Substitutions in a minibinder against ribosomal protein uL22

The target is large ribosomal subunit protein uL22 from Myxococcia.

Target sequence: MTEQKKPKREKAKAEARKQARQDGPVTARLQAARISARKVRVLADVVRGMPVGEAITVLSFQQRAGAPLLQRVLHSAVANADQRKLDIDQLVVADVQIDKAGVMRRHLPRAHGRATPIRKQLAHITVKLAAPAAE

Starting binder sequence: DSIAERVLKEFEKKNLELYDKLMKLMEEFNEAIDELEELEEDDDELMERIEKIVKEQRKMFAKLFKMLRSQ

Computed backbone of the complex, before any changes:
């Protein structure tokens, strides 16, 4: 007949593997980058899922303000992967996470104590590199 | 020589039509991003246009890199 219970161990085993390795995706982060989350997200959408080397190449075609910032985060992630002795050629941009980091207010110094507030949007950029799904 | 310059030379050599289409699409992308930088927020028409350009960019780059790998 049928036996319908079973894979409690497999669920626990998967959880334990995930926990025990702690060397999951290679991560790099740039906090409070001086660019809006919306603009960086557009660039991230172009490269998400690409092999990291190809992603860096694609961003070299871009001339917008966010491309150098995203490239910098990708280069940092590559450096972190190199520290782990991972094969960079096997890594893809598995995730790019962009969060609003608020607005930075600056005051231009002016005579008479008056200051003109400047609002600069900030974003947190997190990149995760990982091996592609099994092949 | 930058990485992009080397890739462009190899791409141009292999497929002139695909190269021309990619470069035109990159120009459209840059123009749309310039418009985005000039506008404040919440322009749905621009964002929809950008999404279409991104989808096409991803397709064109996938073709480019697939061709380079199959050498």

Every structure and binding outcome described here was predicted by computation, and none was measured.

1. The first round combined L8Y and L36A. Binder L8, in helix 1, lay against target F61, and L36, in helix 2, against target R38 and K39. The predicted complex was much looser than with the parent sequence, which was kept. Y8 still reached F61, but A36 had only a backbone hydrogen bond to K39, and a salt bridge appeared between binder E40 and target R119. Alanine probably could not cover the long basic side chains as leucine had, though the tyrosine may share the blame.

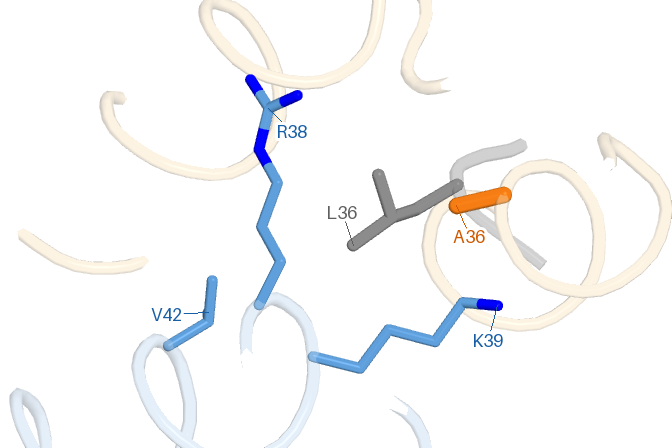
L36A near target R38, K39 and V42, with the old side chain gray, the new one orange and target residues blue. Dashes in these pictures mark polar contacts in a single prediction; the text counts only contacts that most of the models share.

2. L39E altered a binder loop residue that only grazed target R38. Once it was made, the binder was expected to grip about as tightly as before, and L39 stayed. E39 hydrogen-bonded to R38 through its backbone, while binder F29 picked up target V46 and binder F61 picked up target M50. A backbone bond needs no particular side chain, which may explain the indifference.

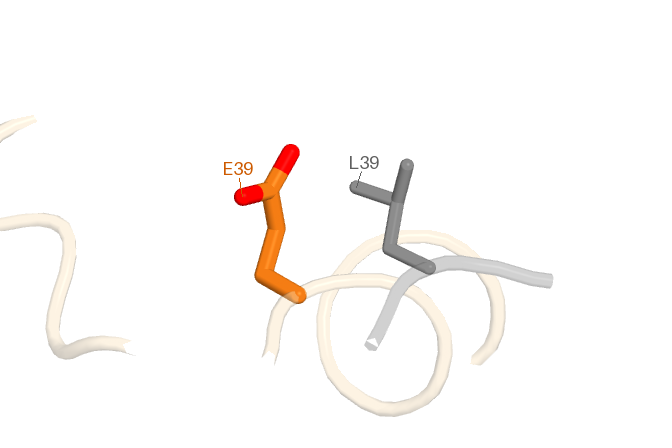
L39E, with no target residue close enough to be drawn.

3. E40L came with F65H. Binder E40, in the loop, brushed target R38, and F65, in helix 3, rested on target E54, T57 and V58. The variant showed far poorer predicted binding and was dropped. It could not be placed reliably on the target, so no new contacts could be read. Losing an acid near an arginine or putting a smaller, polar ring at position 65 could each have contributed.

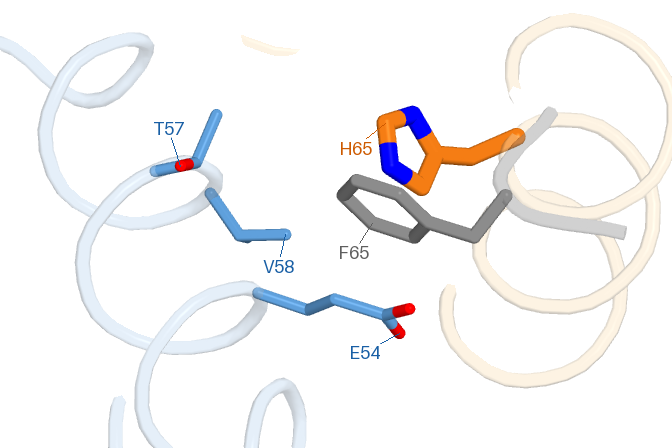
F65H laid onto the earlier design's pose, with target E54, T57 and V58.

4. F29Y was paired with E41M. Binder F29, in helix 2, sat against target V42, L43 and Q62, while loop residue E41 hardly reached target R38. Upon these substitutions, the modelled complex formed less readily, and neither was kept. Y29 retained only Q62, and M41 had no stable contact. The added hydroxyl may have suited the nonpolar V42 and L43 poorly, although its effect was not isolated.

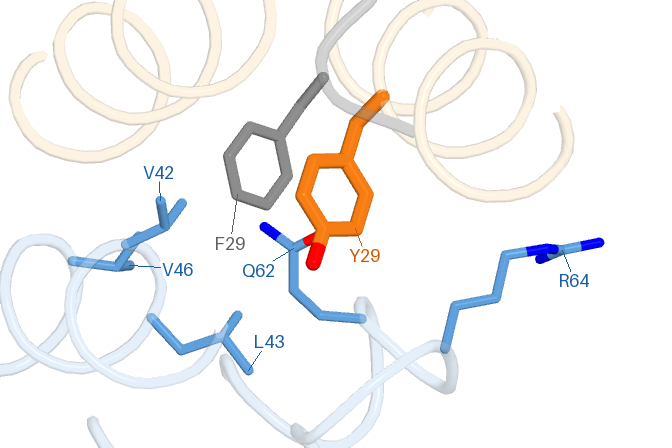
F29Y among target V42, L43, V46, Q62 and R64.

5. L8I changed the branching of the binder side chain lying on target F61. It seemed not to matter for predicted binding, so the parent sequence stood. I8 made the same contact, suggesting that either aliphatic shape could cover this aromatic ring.

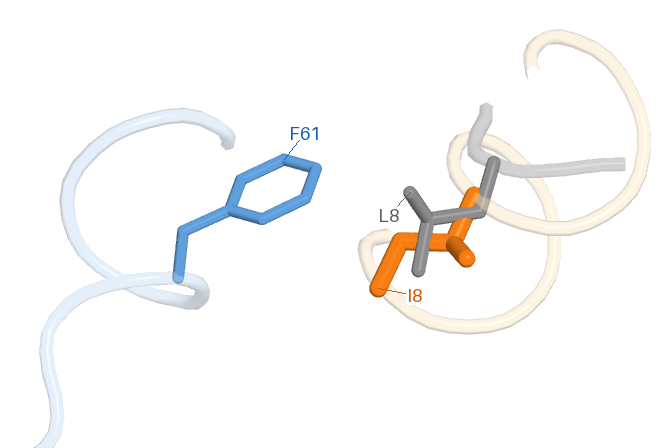
L8I beside target F61.

6. E41N removed a charge from the binder's loop, at a residue in marginal contact with target R38. Predicted affinity held, and the substitution was not adopted. N41 stayed just as marginal, so the charge at this position apparently contributed little.

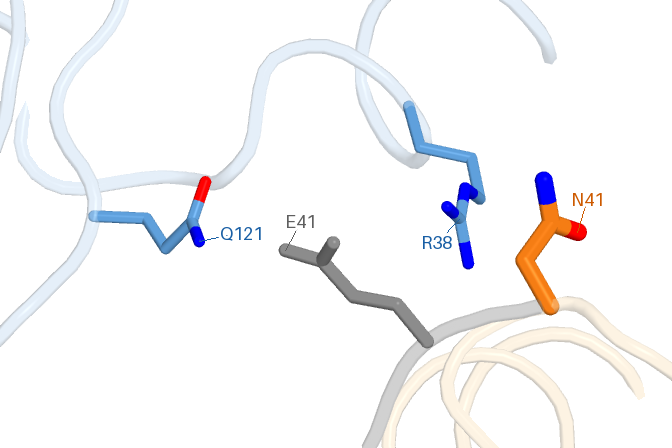
E41N with target R38 and Q121.

7. D34E lengthened the acid in binder helix 2 that formed a salt bridge with target R64. The complex was predicted to be tighter, and this design became the parent sequence. E34 bridged to the same arginine. The extra methylene may have let the charges meet with less strain, but the contacts alone did not explain the gain.

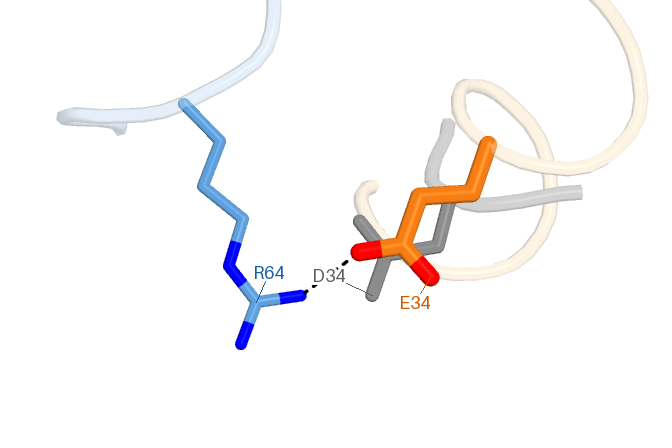
D34E beside target R64.

8. L39E returned alongside E40Y. In the parent sequence, the backbone of binder L39 hydrogen-bonded to target R38, and E40 lightly touched that arginine. With both made, the binder was expected to grip far more loosely, and the pair was discarded. No trustworthy bound arrangement emerged. Since L39E alone had been neutral on the earlier parent sequence, suspicion fell mainly on replacing E40.

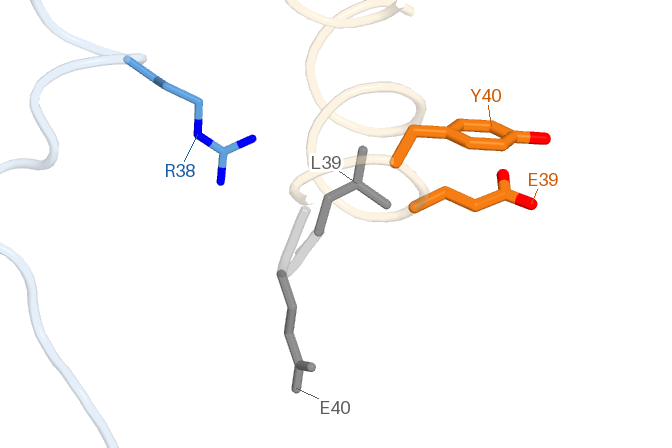
L39E and E40Y laid onto the earlier design's pose, with target R38.

9. This round tried L8D and N30Y. Binder L8 covered target F61, and N30, in helix 2, leaned on target R64. The variant showed poorer computed binding and was set aside. Y30 still met R64, but D8 lost hold of the target. Binder A4 also left target F61, V7 left T57, and binder F61 left V46, while M26 gained Q62. A charge facing an aromatic ring plausibly loosened helix 1, though the bulky tyrosine could also have shifted the binder.

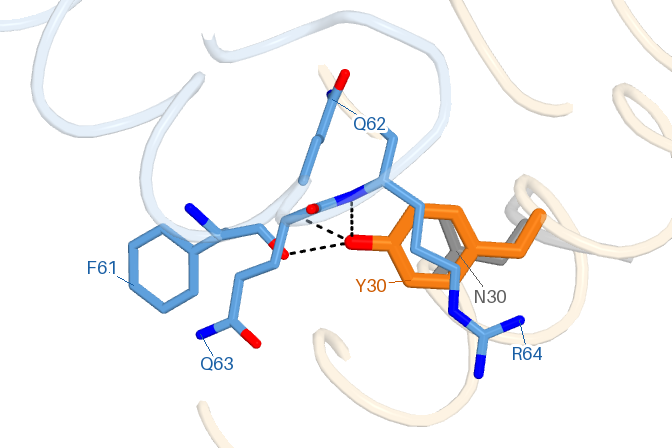
N30Y with target F61, Q62, Q63 and R64.

10. M26L and N30A both fell in binder helix 2, where M26 touched target F61 and N30 touched target R64. The modelled complex formed more readily, and both were carried into the parent sequence. L26 and A30 kept the same partners. Leucine is less flexible than methionine and alanine favors a helix more than asparagine does, so the helix may have been better prepared to bind. Neither substitution could be credited separately.

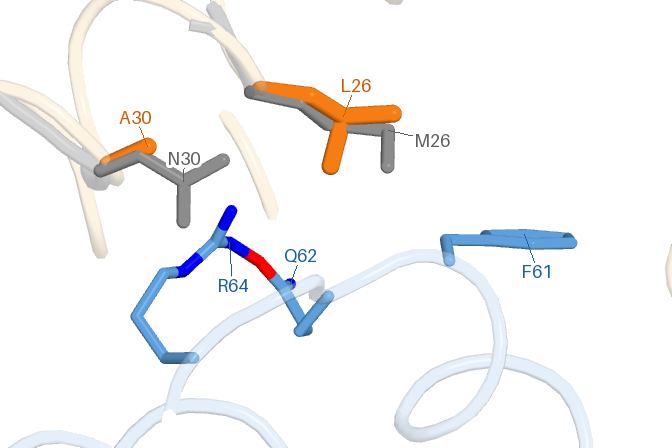
M26L and N30A with target F61, Q62 and R64.

11. E40M was made alone, at the binder loop acid that skimmed target R38. It seemed to hurt predicted binding badly, so E40 stayed. M40 found no lasting partner, and the binder adopted a different pose. This isolated position 40 as sensitive, in line with rounds 3 and 8. Its faint contact did not explain so large an effect, but the acid may have shaped the loop or drawn it toward the basic target surface.

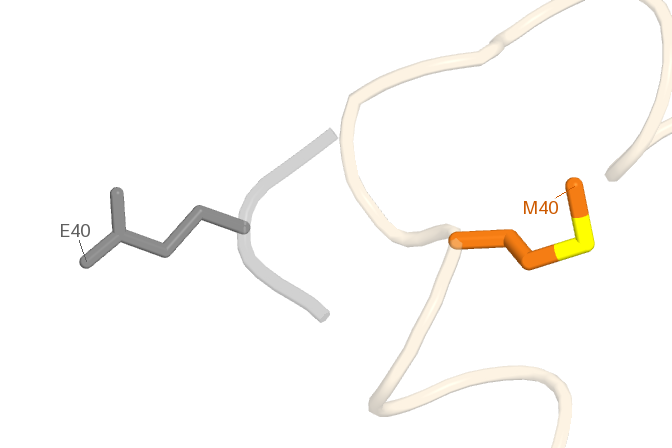
E40M, with the old binder laid onto the new pose and no target residue close enough to be drawn.

12. F61M and F65H replaced neighboring aromatics on binder helix 3. Binder F61 nestled among target V46, M50, V58 and F61, and F65 lay over target E54, T57 and V58. Predicted affinity fell steeply, and the parent sequence was retained. The variant had no dependable placement on the target. The two rings probably formed a shared hydrophobic anchor that methionine and histidine together could not supply.

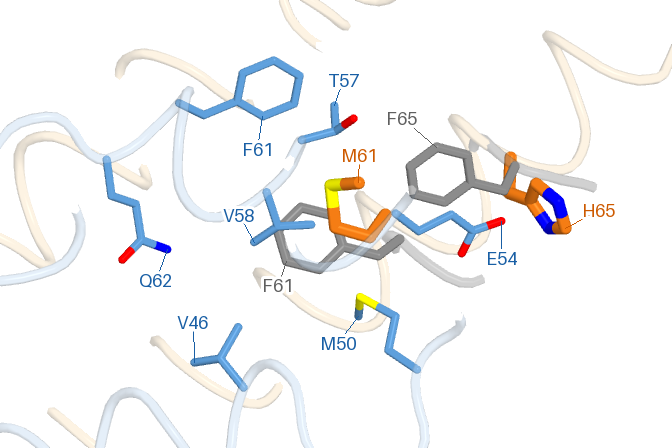
F61M and F65H with target V46, M50, E54, T57, V58, F61 and Q62.

13. L36E was combined with V54L. Binder L36 contacted target R38, and V54, in helix 3, contacted target D45 and V46. The predicted complex was much looser, and neither substitution went forward. L54 now lay on V42 and V46, while binder F29 lost V42, L43 and V46. Salt bridges formed from binder E36, E37 and D44 to target K39, R64 and R38, respectively. The larger leucine may have crowded F29 out, and the new ion pairs apparently could not compensate.

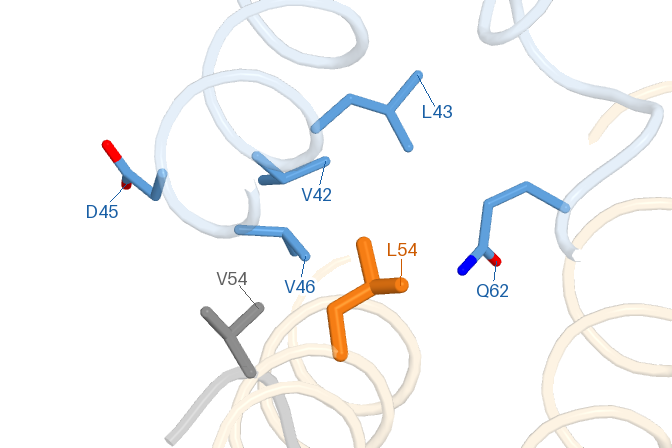
V54L with target V42, L43, D45, V46 and Q62.

14. F29W and M47W introduced tryptophans into the binder. F29 had covered target V42, L43, V46 and Q62, whereas M47, in helix 3, only brushed V42. Once both were made, the expected grip was looser, and they were dropped. W47 spread over R38, K39 and V42, but W29 kept only L43 and Q62. Binder I33 lost K39 and V42, and A30 lost R64. The added bulk at either site may have pushed helix 2 off the target.

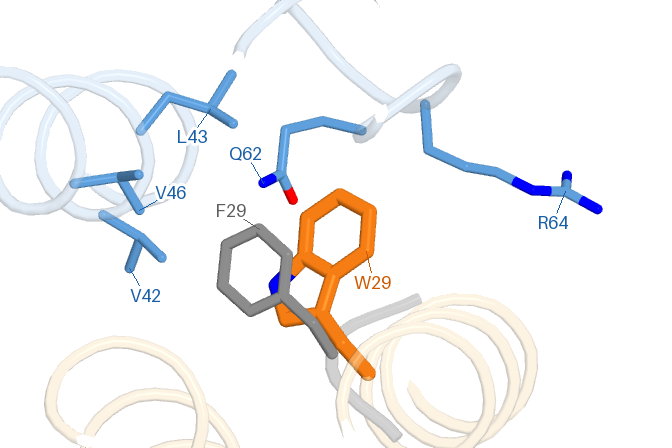
F29W among target V42, L43, V46, Q62 and R64.

15. Q57M was tested with F65H. Binder Q57, in helix 3, hydrogen-bonded to target Q62, and F65 covered target E54, T57 and V58. The variant showed poorer predicted binding, leaving the parent sequence unchanged. M57 settled on V46, and H65 hydrogen-bonded to E54 but left T57 and V58. Binder R69 lost its salt bridge to E54, and I33 lost K39 as L36 gained it. The histidine's polar bond was probably a poor trade for nonpolar coverage, consistent with the other F65H variants.

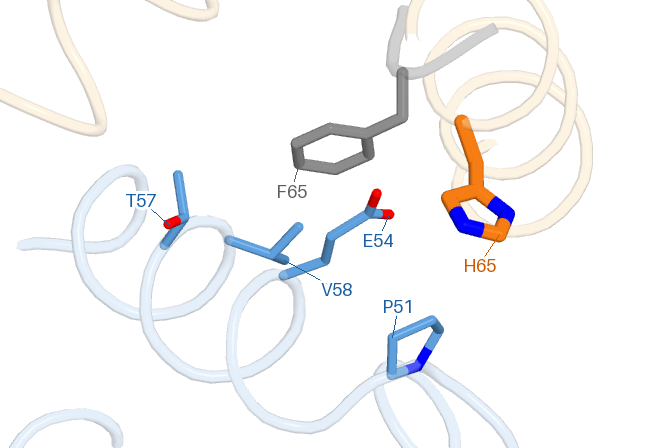
F65H with target P51, E54, T57 and V58.

16. R58E and F61V both lay on binder helix 3. R58 hydrogen-bonded to the backbone of target D45, V46 and R48 and leaned on V46, while binder F61 touched target V46, M50, V58 and F61. Upon these substitutions, the modelled complex formed far less readily, and both were rejected. E58 scarcely reached D45 and V46, and V61 kept only V58. Glutamate cannot donate hydrogen bonds to backbone carbonyls, and valine is much smaller than phenylalanine, so both likely contributed.

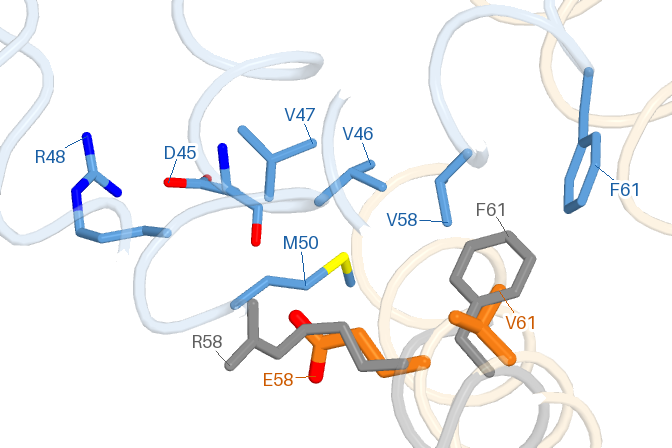
R58E and F61V with target D45, V46, V47, R48, M50, V58 and F61.

17. I33M was paired with Q57M. Binder I33, in helix 2, contacted target K39 and V42, and Q57 had its hydrogen bond to target Q62. The pair seemed to help predicted binding and entered the parent sequence. M33 kept both partners and added A65, while M57 gave up the hydrogen bond to lie on V46. Binder L36 gained K39, and A30 lost R64. Flexible methionines may have extended the nonpolar contact without crowding it. The credit could not be divided, but the result pointed further toward F65H as the problem in round 15.

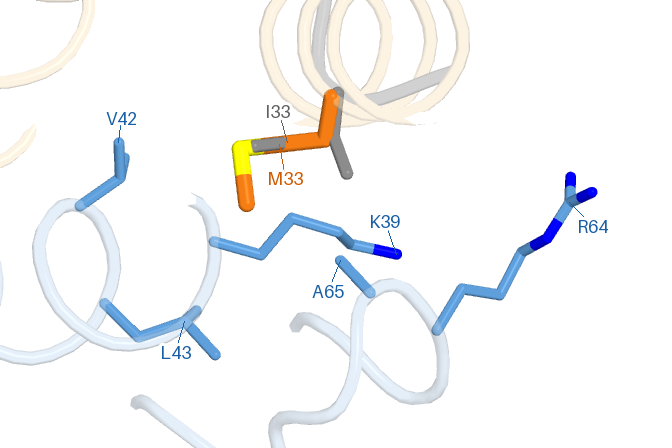
I33M with target K39, V42, L43, R64 and A65.

18. L36R came with K59A. Binder L36 rested on target R38 and K39, while K59, in helix 3, had no persistent target contact. With these in the binder, predicted affinity fell, and neither was kept. R36 touched R38 and made backbone-mediated hydrogen bonds with it, but brought like charges together and lost K39. Binder F29 also lost V46, and A59 remained out of contact. Repulsion and the loss of leucine's fit seemed the likeliest causes, though K59A was not tested separately.

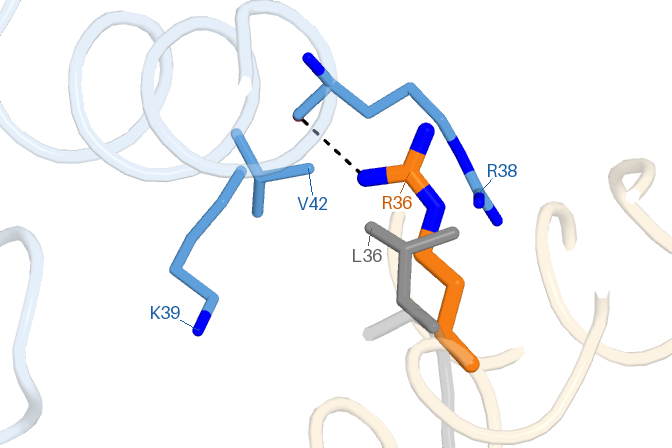
L36R near target R38, K39 and V42.

The best design came from round 17 and carried M26L, N30A, I33M, D34E and Q57M. It was predicted to bind far better than the starting binder, with a confidently modelled interface.

Final binder sequence: DSIAERVLKEFEKKNLELYDKLMKLLEEFAEAMEELEELEEDDDELMERIEKIVKEMRKMFAKLFKMLRSQ

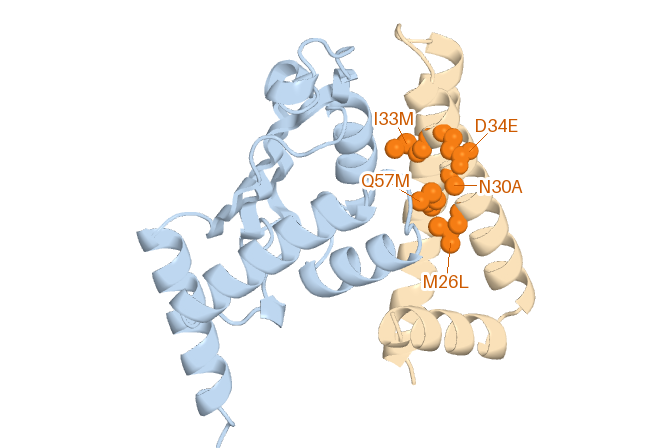
The whole final complex, with the target pale blue, the binder pale orange and side chains that differ from the start shown as orange spheres.

The predictions favored a closely fitted hydrophobic center. That meant phenylalanine at binder position 29 against target V42, L43 and V46, and at binder positions 61 and 65 over the surface around target V58. Around these rings, they favored aliphatic side chains: leucine or isoleucine at 8 and leucine at 26 on target F61, methionine at 33 and 57, valine at 54, and leucine at 36 along target R38 and K39.

At the edges, the favored design had binder R58 bonding to the target backbone and alanine at 30. Binder E34, E37, D42 and R69 paired with target R64, K39, R38 and E54, respectively. The predictions also strongly favored keeping loop residue E40 despite its faint contact, whereas positions 39 and 41 each tolerated a single substitution.

Variants with larger residues at 29, 47 or 54, smaller ones at 61, histidine at 65, acid at 8 or 58, or any tested replacement of L36 were disfavored, though all of these came from paired substitutions. New salt bridges and hydrogen bonds did not rescue predicted binding when the hydrophobic fit was lost.